# Residue-level notes on a minibinder for a DUF488 domain-containing protein

The target is a DUF488 domain-containing protein from Alphaproteobacteria.

Target sequence: MTAPILTIGYEGCTIDGVVAALRDAGTELLIDVRAVPQSRKPGFSKRQLAAGLDEAGIRYVHLVGLGTPKPGRDAARAGKTDRMEAIFREHMTSDRAQADLAQARGLARTARVCLLCFERDPAQCHRRLVAEMVQAETGQDILHLHA

Starting binder sequence: QRLSEEEFDDIYDRIQELFEAGDGGDEEILELMRRLARNPRDMQDFMDSMTPPDPEARRRLEAFYRRVQRELQ

Every structure and every outcome described here was computed, not measured, so all statements about binding are predictions.

## The binder's N-terminal loop beside R40

Trial 1 tested the change R2P, in the loop that leads into the binder's helix 1. The variant was superior to the starting design by the score, and it became the reference. In the starting model, the binder's R2 lay against the target's R40, placing two positive charges close together. P2 made only marginal contact with R40. Nearby, the binder's E5 now touched S39 and its side chain hydrogen-bonded to the backbone of R40, while the binder's D9 gained contact with K70. Some hydrogen bonds were lost in exchange: D45 to Q38, and T51 to K46 and H62. Relief of the repulsion between the two arginines probably contributed to the predicted gain.

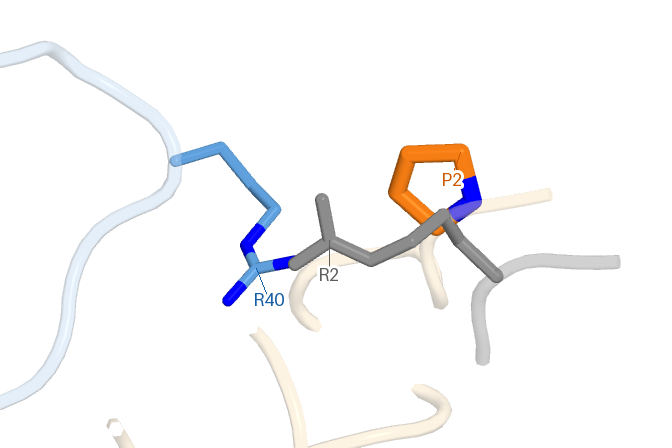
Close-up of R2P beside the target's R40, with the old side chain in gray, the new one in orange and the target residue in blue. Each close-up shows one of several predicted models, with close polar atoms joined by dashes; only those that persist from model to model count as bonds in the text.

## Helix 3 and helix 1 over the loop and the basic helix

Trial 2 tested D45T, on the binder's helix 3. By the score it was far inferior, and the reference was kept. In the reference, D45 rested on the target's Q38 and formed a salt bridge with R40. With T45, the prediction no longer placed the binder reliably on the target, so no new contacts can be read. Threonine is uncharged and cannot replace the salt bridge with R40, which may be why the modelled interface deteriorated so sharply.

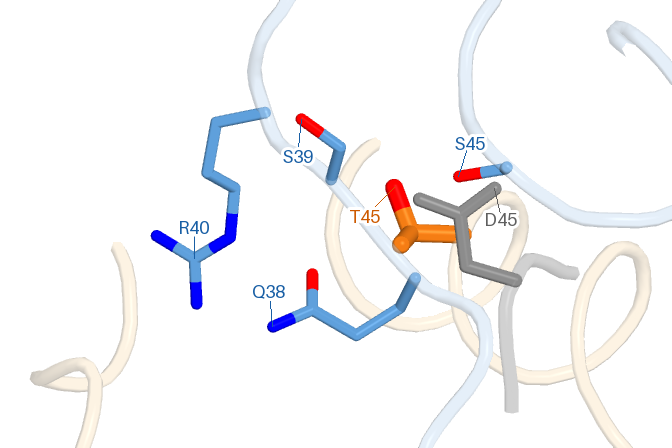
Close-up of D45T with the target's Q38, S39, R40 and S45.

Trial 3 tested D9N, on helix 1. The score was essentially unchanged, and the reference stayed in place. D9 had packed on K70 and R77 and formed salt bridges with R73 and R77, although it also sat near the target's like-charged D74. N9, which has no charge, made only light contact with V36 and Q38. Other contacts disappeared as well: E5 against S39, F8 against V36, and the salt bridge between D10 and K70. Losses on this scale would suggest a poorer result, so the contacts do not explain why the score held steady.

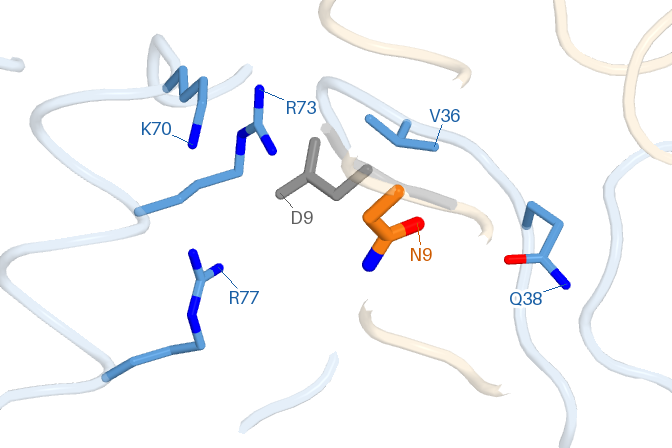
Close-up of D9N with the target's V36, Q38, K70, R73 and R77.

Trial 4 tested S49D, on helix 3. The modelled interface deteriorated badly, and the reference was retained. S49 had packed against the target's P37. The D49 variant gave no dependable arrangement of the two proteins, so its contacts cannot be compared. A likely reason is that a charged carboxylate is poorly suited to a spot where the side chain rests on a nonpolar proline.

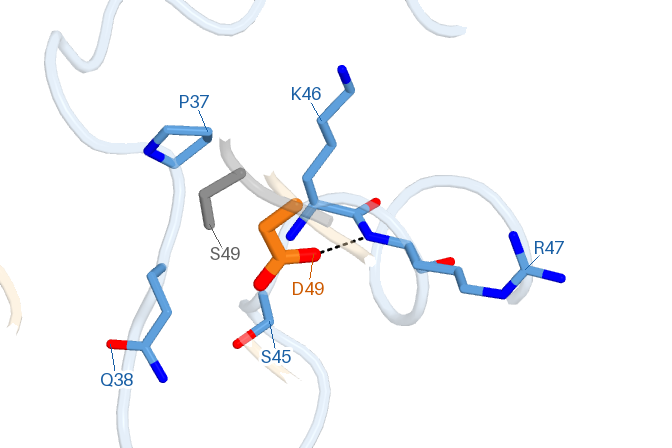
Close-up of S49D with the target's P37, Q38, S45, K46 and R47.

## Position 5 beside S39 and R40

Trial 5 tested E5D, near the start of helix 1. The variant was inferior by the score, and the reference did not change. E5 had packed on the target's S39 and R40, and its side chain had hydrogen-bonded to the backbone of R40. D5 still packed on R40 and formed a salt bridge with it, but the contact with S39 and the hydrogen bond to the backbone were gone. The binder's D9 also lost its packing on R77, along with its proximity to D74. Aspartate carries the same charge on a shorter side chain, so reach seems to matter here as well as charge.

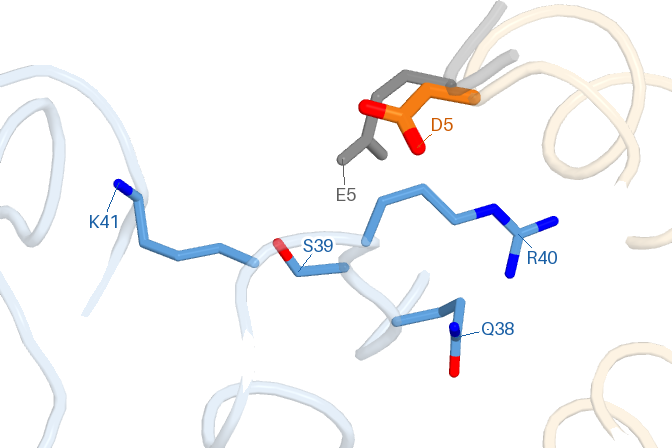
Close-up of E5D with the target's Q38, S39, R40 and K41.

Trial 6 placed a large aromatic residue at the same position, E5F. It too was inferior to the reference, which was carried forward as before. The contacts of E5 with S39 and R40, including the hydrogen bond to the backbone of R40, were replaced by slight contact between F5 and the target's Q38 and R77. D9 again lost its packing on R77. Phenylalanine has neither a charge nor a hydrogen-bonding group in its side chain, so its bulk probably could not make up for the polar contacts of glutamate.

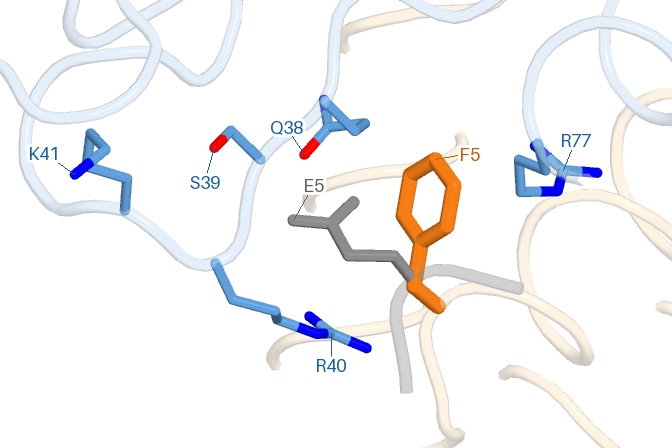
Close-up of E5F with the target's Q38, S39, R40, K41 and R77.

## Helix 1 between V36 and K70

Trial 7 tested Y12G, on helix 1. This was far inferior by the score, and the reference stood. Y12 had packed on the target's V36. With G12, the modelled complex lost any trustworthy binding arrangement. Glycine has no side chain beyond a hydrogen atom, so it cannot cover V36, and that loss is a plausible cause of the decline.

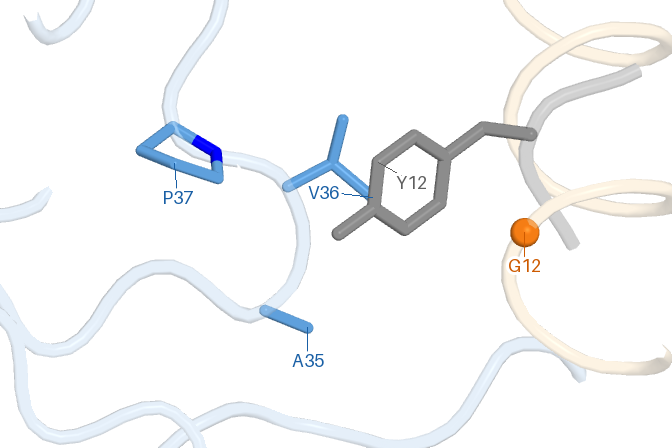
Close-up of Y12G with the target's A35, V36 and P37.

Trial 8 tested D10M, also on helix 1. The modelled interface deteriorated, though less severely than with Y12G, and the reference was kept. D10 had formed a salt bridge with the target's K70 while lying near the like-charged D74. M10 met K70 only lightly. Elsewhere, the hydrogen bond from the backbone of the binder's L3 to R40 was lost, as were D9's packing on K70 and its proximity to D74. Methionine is uncharged, so the missing attraction to K70 probably accounts for part of the predicted loss.

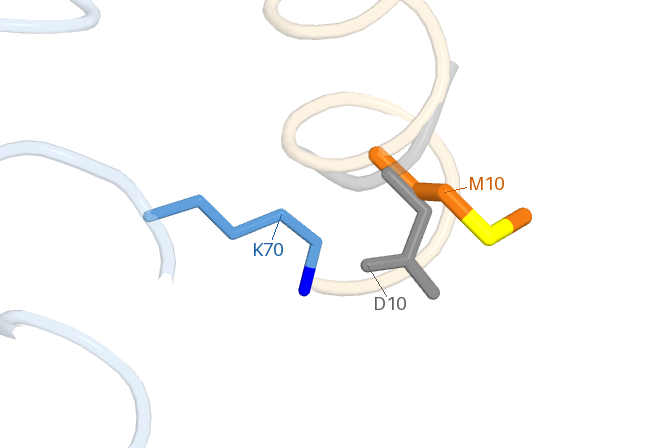
Close-up of D10M with the target's K70.

## Helix 3 beside R47 and P37

Trial 9 tested D48H, on helix 3. The result was far inferior by the score, and the reference remained as it was. D48 had packed on the target's R47 and paired with it in a salt bridge. For H48, the prediction offered no binding arrangement firm enough to interpret. Histidine is either neutral or positively charged, so it cannot supply the negative charge that R47 had been paired with, and this may underlie the drop.

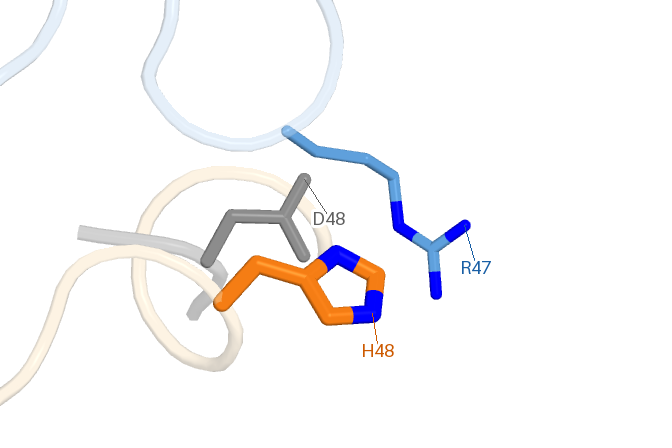
Close-up of D48H with the target's R47.

Trial 10 returned to position 49 with S49A. The variant was superior by the score and became the new reference. S49 had packed on the target's P37, and A49 did the same. The backbone of the binder's D48 gained a hydrogen bond to K46, while the backbone hydrogen bond from L3 to R40 was lost and D9 no longer lay close to D74. Alanine is small and nonpolar, which probably suits contact with proline better than serine's hydroxyl group does. That reading also agrees with the poor result for the charged D49.

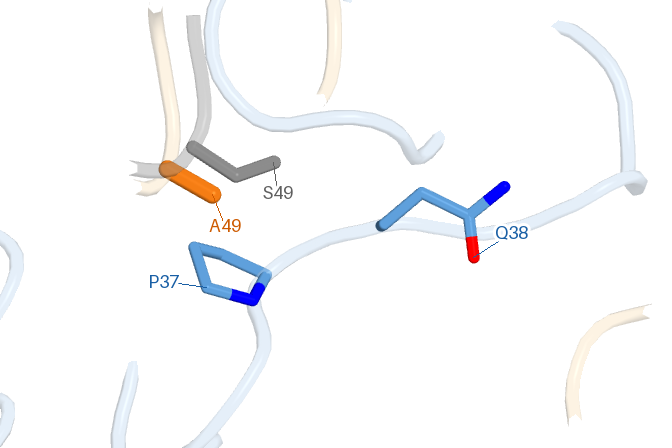
Close-up of S49A with the target's P37 and Q38.

## Helix 1 at V36 and the loop before it

Trial 11 tested Y12H, on helix 1. The modelled interface improved, and this variant took over as the reference. Y12 had packed on the target's V36, and H12 kept that contact. No other listed contact changed, so the contacts do not show where the gain came from. What they do show is that a smaller aromatic ring can still cover V36, whereas G12 had no side chain with which to do so.

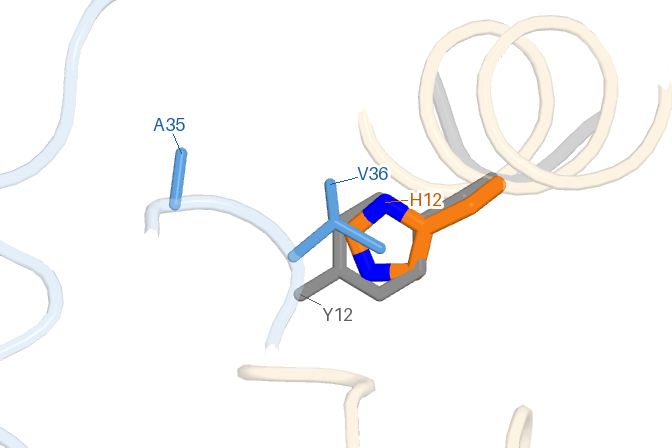
Close-up of Y12H with the target's A35 and V36.

Trial 12 tested L3R, in the loop before helix 1. It was inferior by the score, and the reference was not replaced. L3 had made only slight contact with the target's R40, and R3 made no lasting contact with the target at all. Other losses accompanied the change: D9's packing on K70 and R77, and the salt bridge between D45 and R40. Adding a positive charge close to R40 probably works against this basic part of the target, in line with the gain seen when R2 was removed.

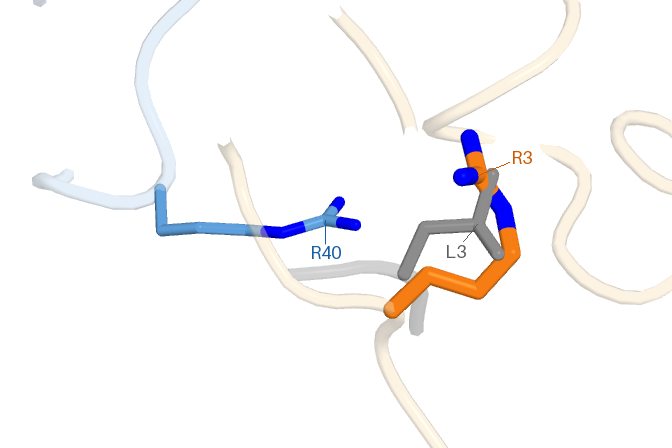
Close-up of L3R with the target's R40.

## Helix 1 from S39 to R77

Trial 13 tested D9Y. The variant was far inferior by the score, leaving the reference unchanged. D9 had packed on the target's K70 and R77 and formed salt bridges with R73 and R77. Y9 packed on V36 instead, and its side chain hydrogen-bonded to the backbone of Q38. The side-chain hydrogen bond from E5 to the backbone of R40 disappeared, as did the one between D45 and S45. Loss of charge alone is not a sufficient explanation, because the uncharged N9 had scored about level with its reference. The much greater bulk of tyrosine may be what this position tolerates poorly.

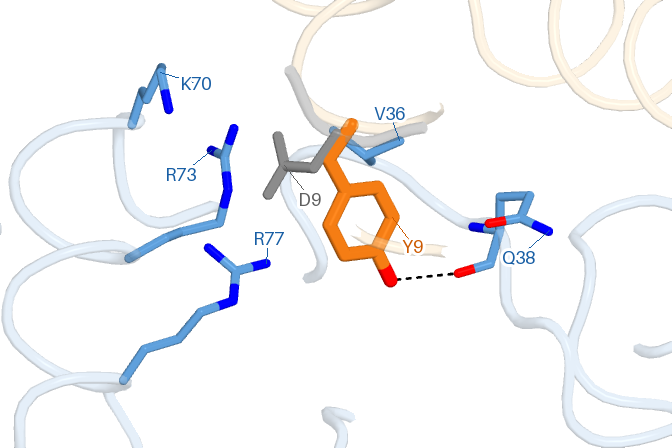
Close-up of D9Y with the target's V36, Q38, K70, R73 and R77.

Trial 14 tested E5A. Its score was far inferior, and the reference was kept. In this reference, E5 hydrogen-bonded to the target's S39, packed on S39 and R40, and used its side chain to hydrogen-bond to the backbone of R40. A5 made no stable contact with the target. D9's packing on R77 and the hydrogen bond between D45 and S45 were also lost. Alanine's short, nonpolar side chain can neither reach as far as glutamate nor offer its polar contacts, which fits the large decline.

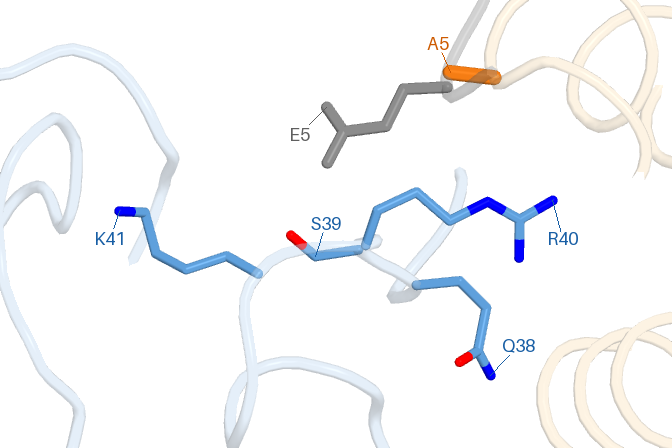
Close-up of E5A with the target's Q38, S39, R40 and K41.

Trial 15 tested E5L at the same place. The modelled interface again deteriorated greatly, and the reference held. The hydrogen bonds and packing of E5 gave way to faint contact between L5 and the target's Q38 and R40. Two contacts with R96 appeared elsewhere, a salt bridge from E20 and a hydrogen bond from the backbone of T51, but D9's packing on R77 and the hydrogen bond between D45 and S45 were lost. Leucine has more bulk than alanine but is just as nonpolar, so size without polarity does not appear to be enough.

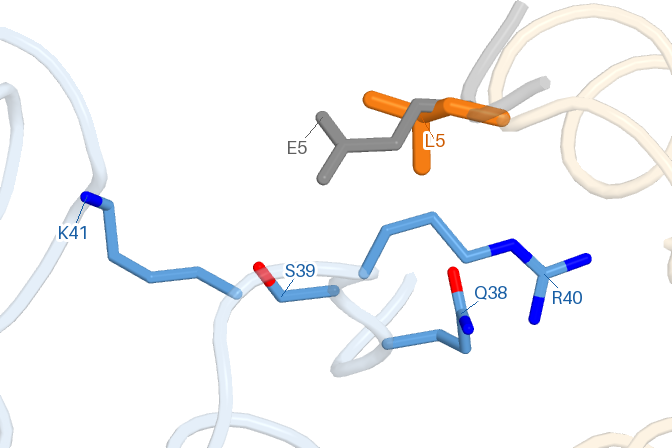
Close-up of E5L with the target's Q38, S39, R40 and K41.

Trial 16 tested E6F, one residue further along helix 1. The score was about level with the reference, which stayed in place. E6 had made only light contact with the target's R77, while F6 packed on it more fully. The larger aromatic ring probably accounts for the added contact, but that contact brought no clear predicted benefit.

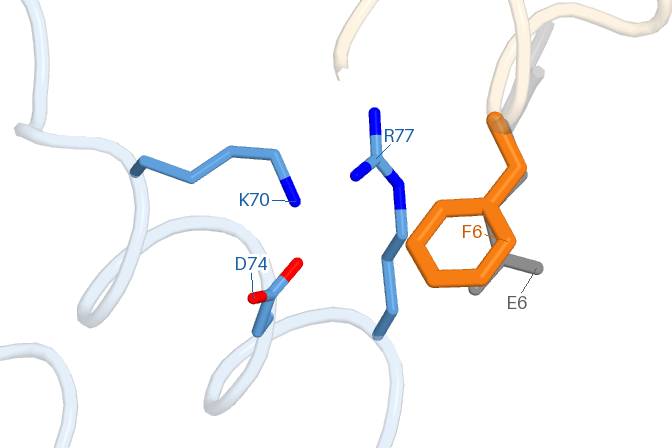
Close-up of E6F with the target's K70, D74 and R77.

## Helix 3 at R47 and K46

Trial 17 tested D48F. It was far inferior by the score, and the reference was unchanged. D48 had packed on the target's R47, formed a salt bridge with it, and made a hydrogen bond from its own backbone to K46. With F48, the prediction gave no binding arrangement that could be relied on. As with H48, the negative charge facing R47 was gone, and the bulk of an aromatic ring evidently did not compensate in the model.

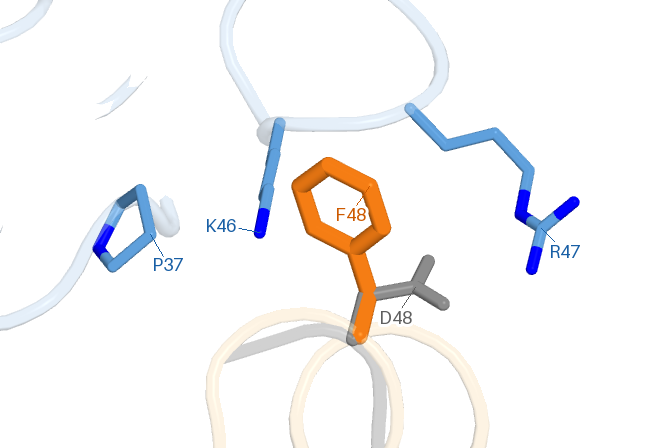
Close-up of D48F, laid onto the earlier design's pose, with the target's P37, K46 and R47.

## The best design and what this target wants

The best design overall was the reference set by Y12H, which combines R2P, S49A and Y12H. It was far superior to the starting design by the score, and its modelled interface was predicted with confidence.

Final binder sequence: QPLSEEEFDDIHDRIQELFEAGDGGDEEILELMRRLARNPRDMQDFMDAMTPPDPEARRRLEAFYRRVQRELQ

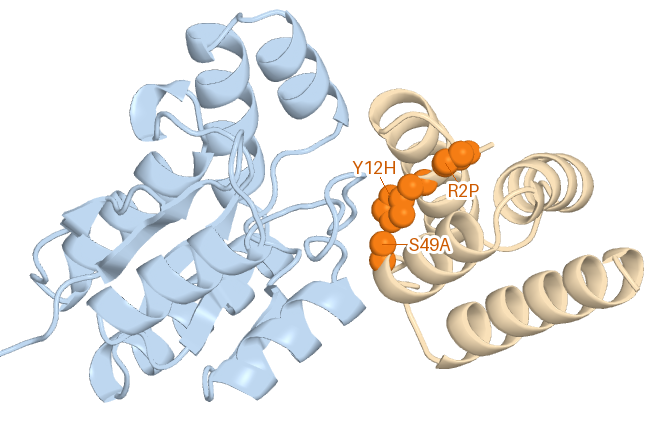
The whole final complex, with the target in pale blue, the binder in pale orange and the side chains that differ from the start shown as orange spheres.

The predictions favor a binder that sets acidic side chains against the target's basic residues. On helix 3, D48 faces R47 and D45 faces R40, and every replacement tried at either position was far inferior. On helix 1, D10 pairs with K70, and its one uncharged replacement was inferior. D13 with R73 and D42 with R40 follow the same pattern in the final model, but neither was varied.

Position 5 favors glutamate in particular. Aspartate kept the charge but lost contacts, and phenylalanine, alanine and leucine all scored lower, so both length and polarity appear to count beside S39 and R40. Position 9 is less clear-cut: asparagine was tolerated but tyrosine was not, which argues more firmly against bulk than for a strict need for charge. Position 6 accepted either glutamate or phenylalanine.

The nonpolar contacts call for a modest fit. Position 49, against P37, favors small, uncharged alanine over serine, and strongly disfavors aspartate. Position 12, against V36, needs a side chain; histidine was preferred to tyrosine for reasons the contacts do not reveal. F8, which packs on V36 and Q38, was never varied.

The main thing to avoid is positive charge in the binder's N-terminal loop near R40: removing R2 was favorable and introducing R3 was unfavorable. Negative charge is not welcome everywhere either, as position 49 shows. It is best placed where a basic residue of the target can meet it.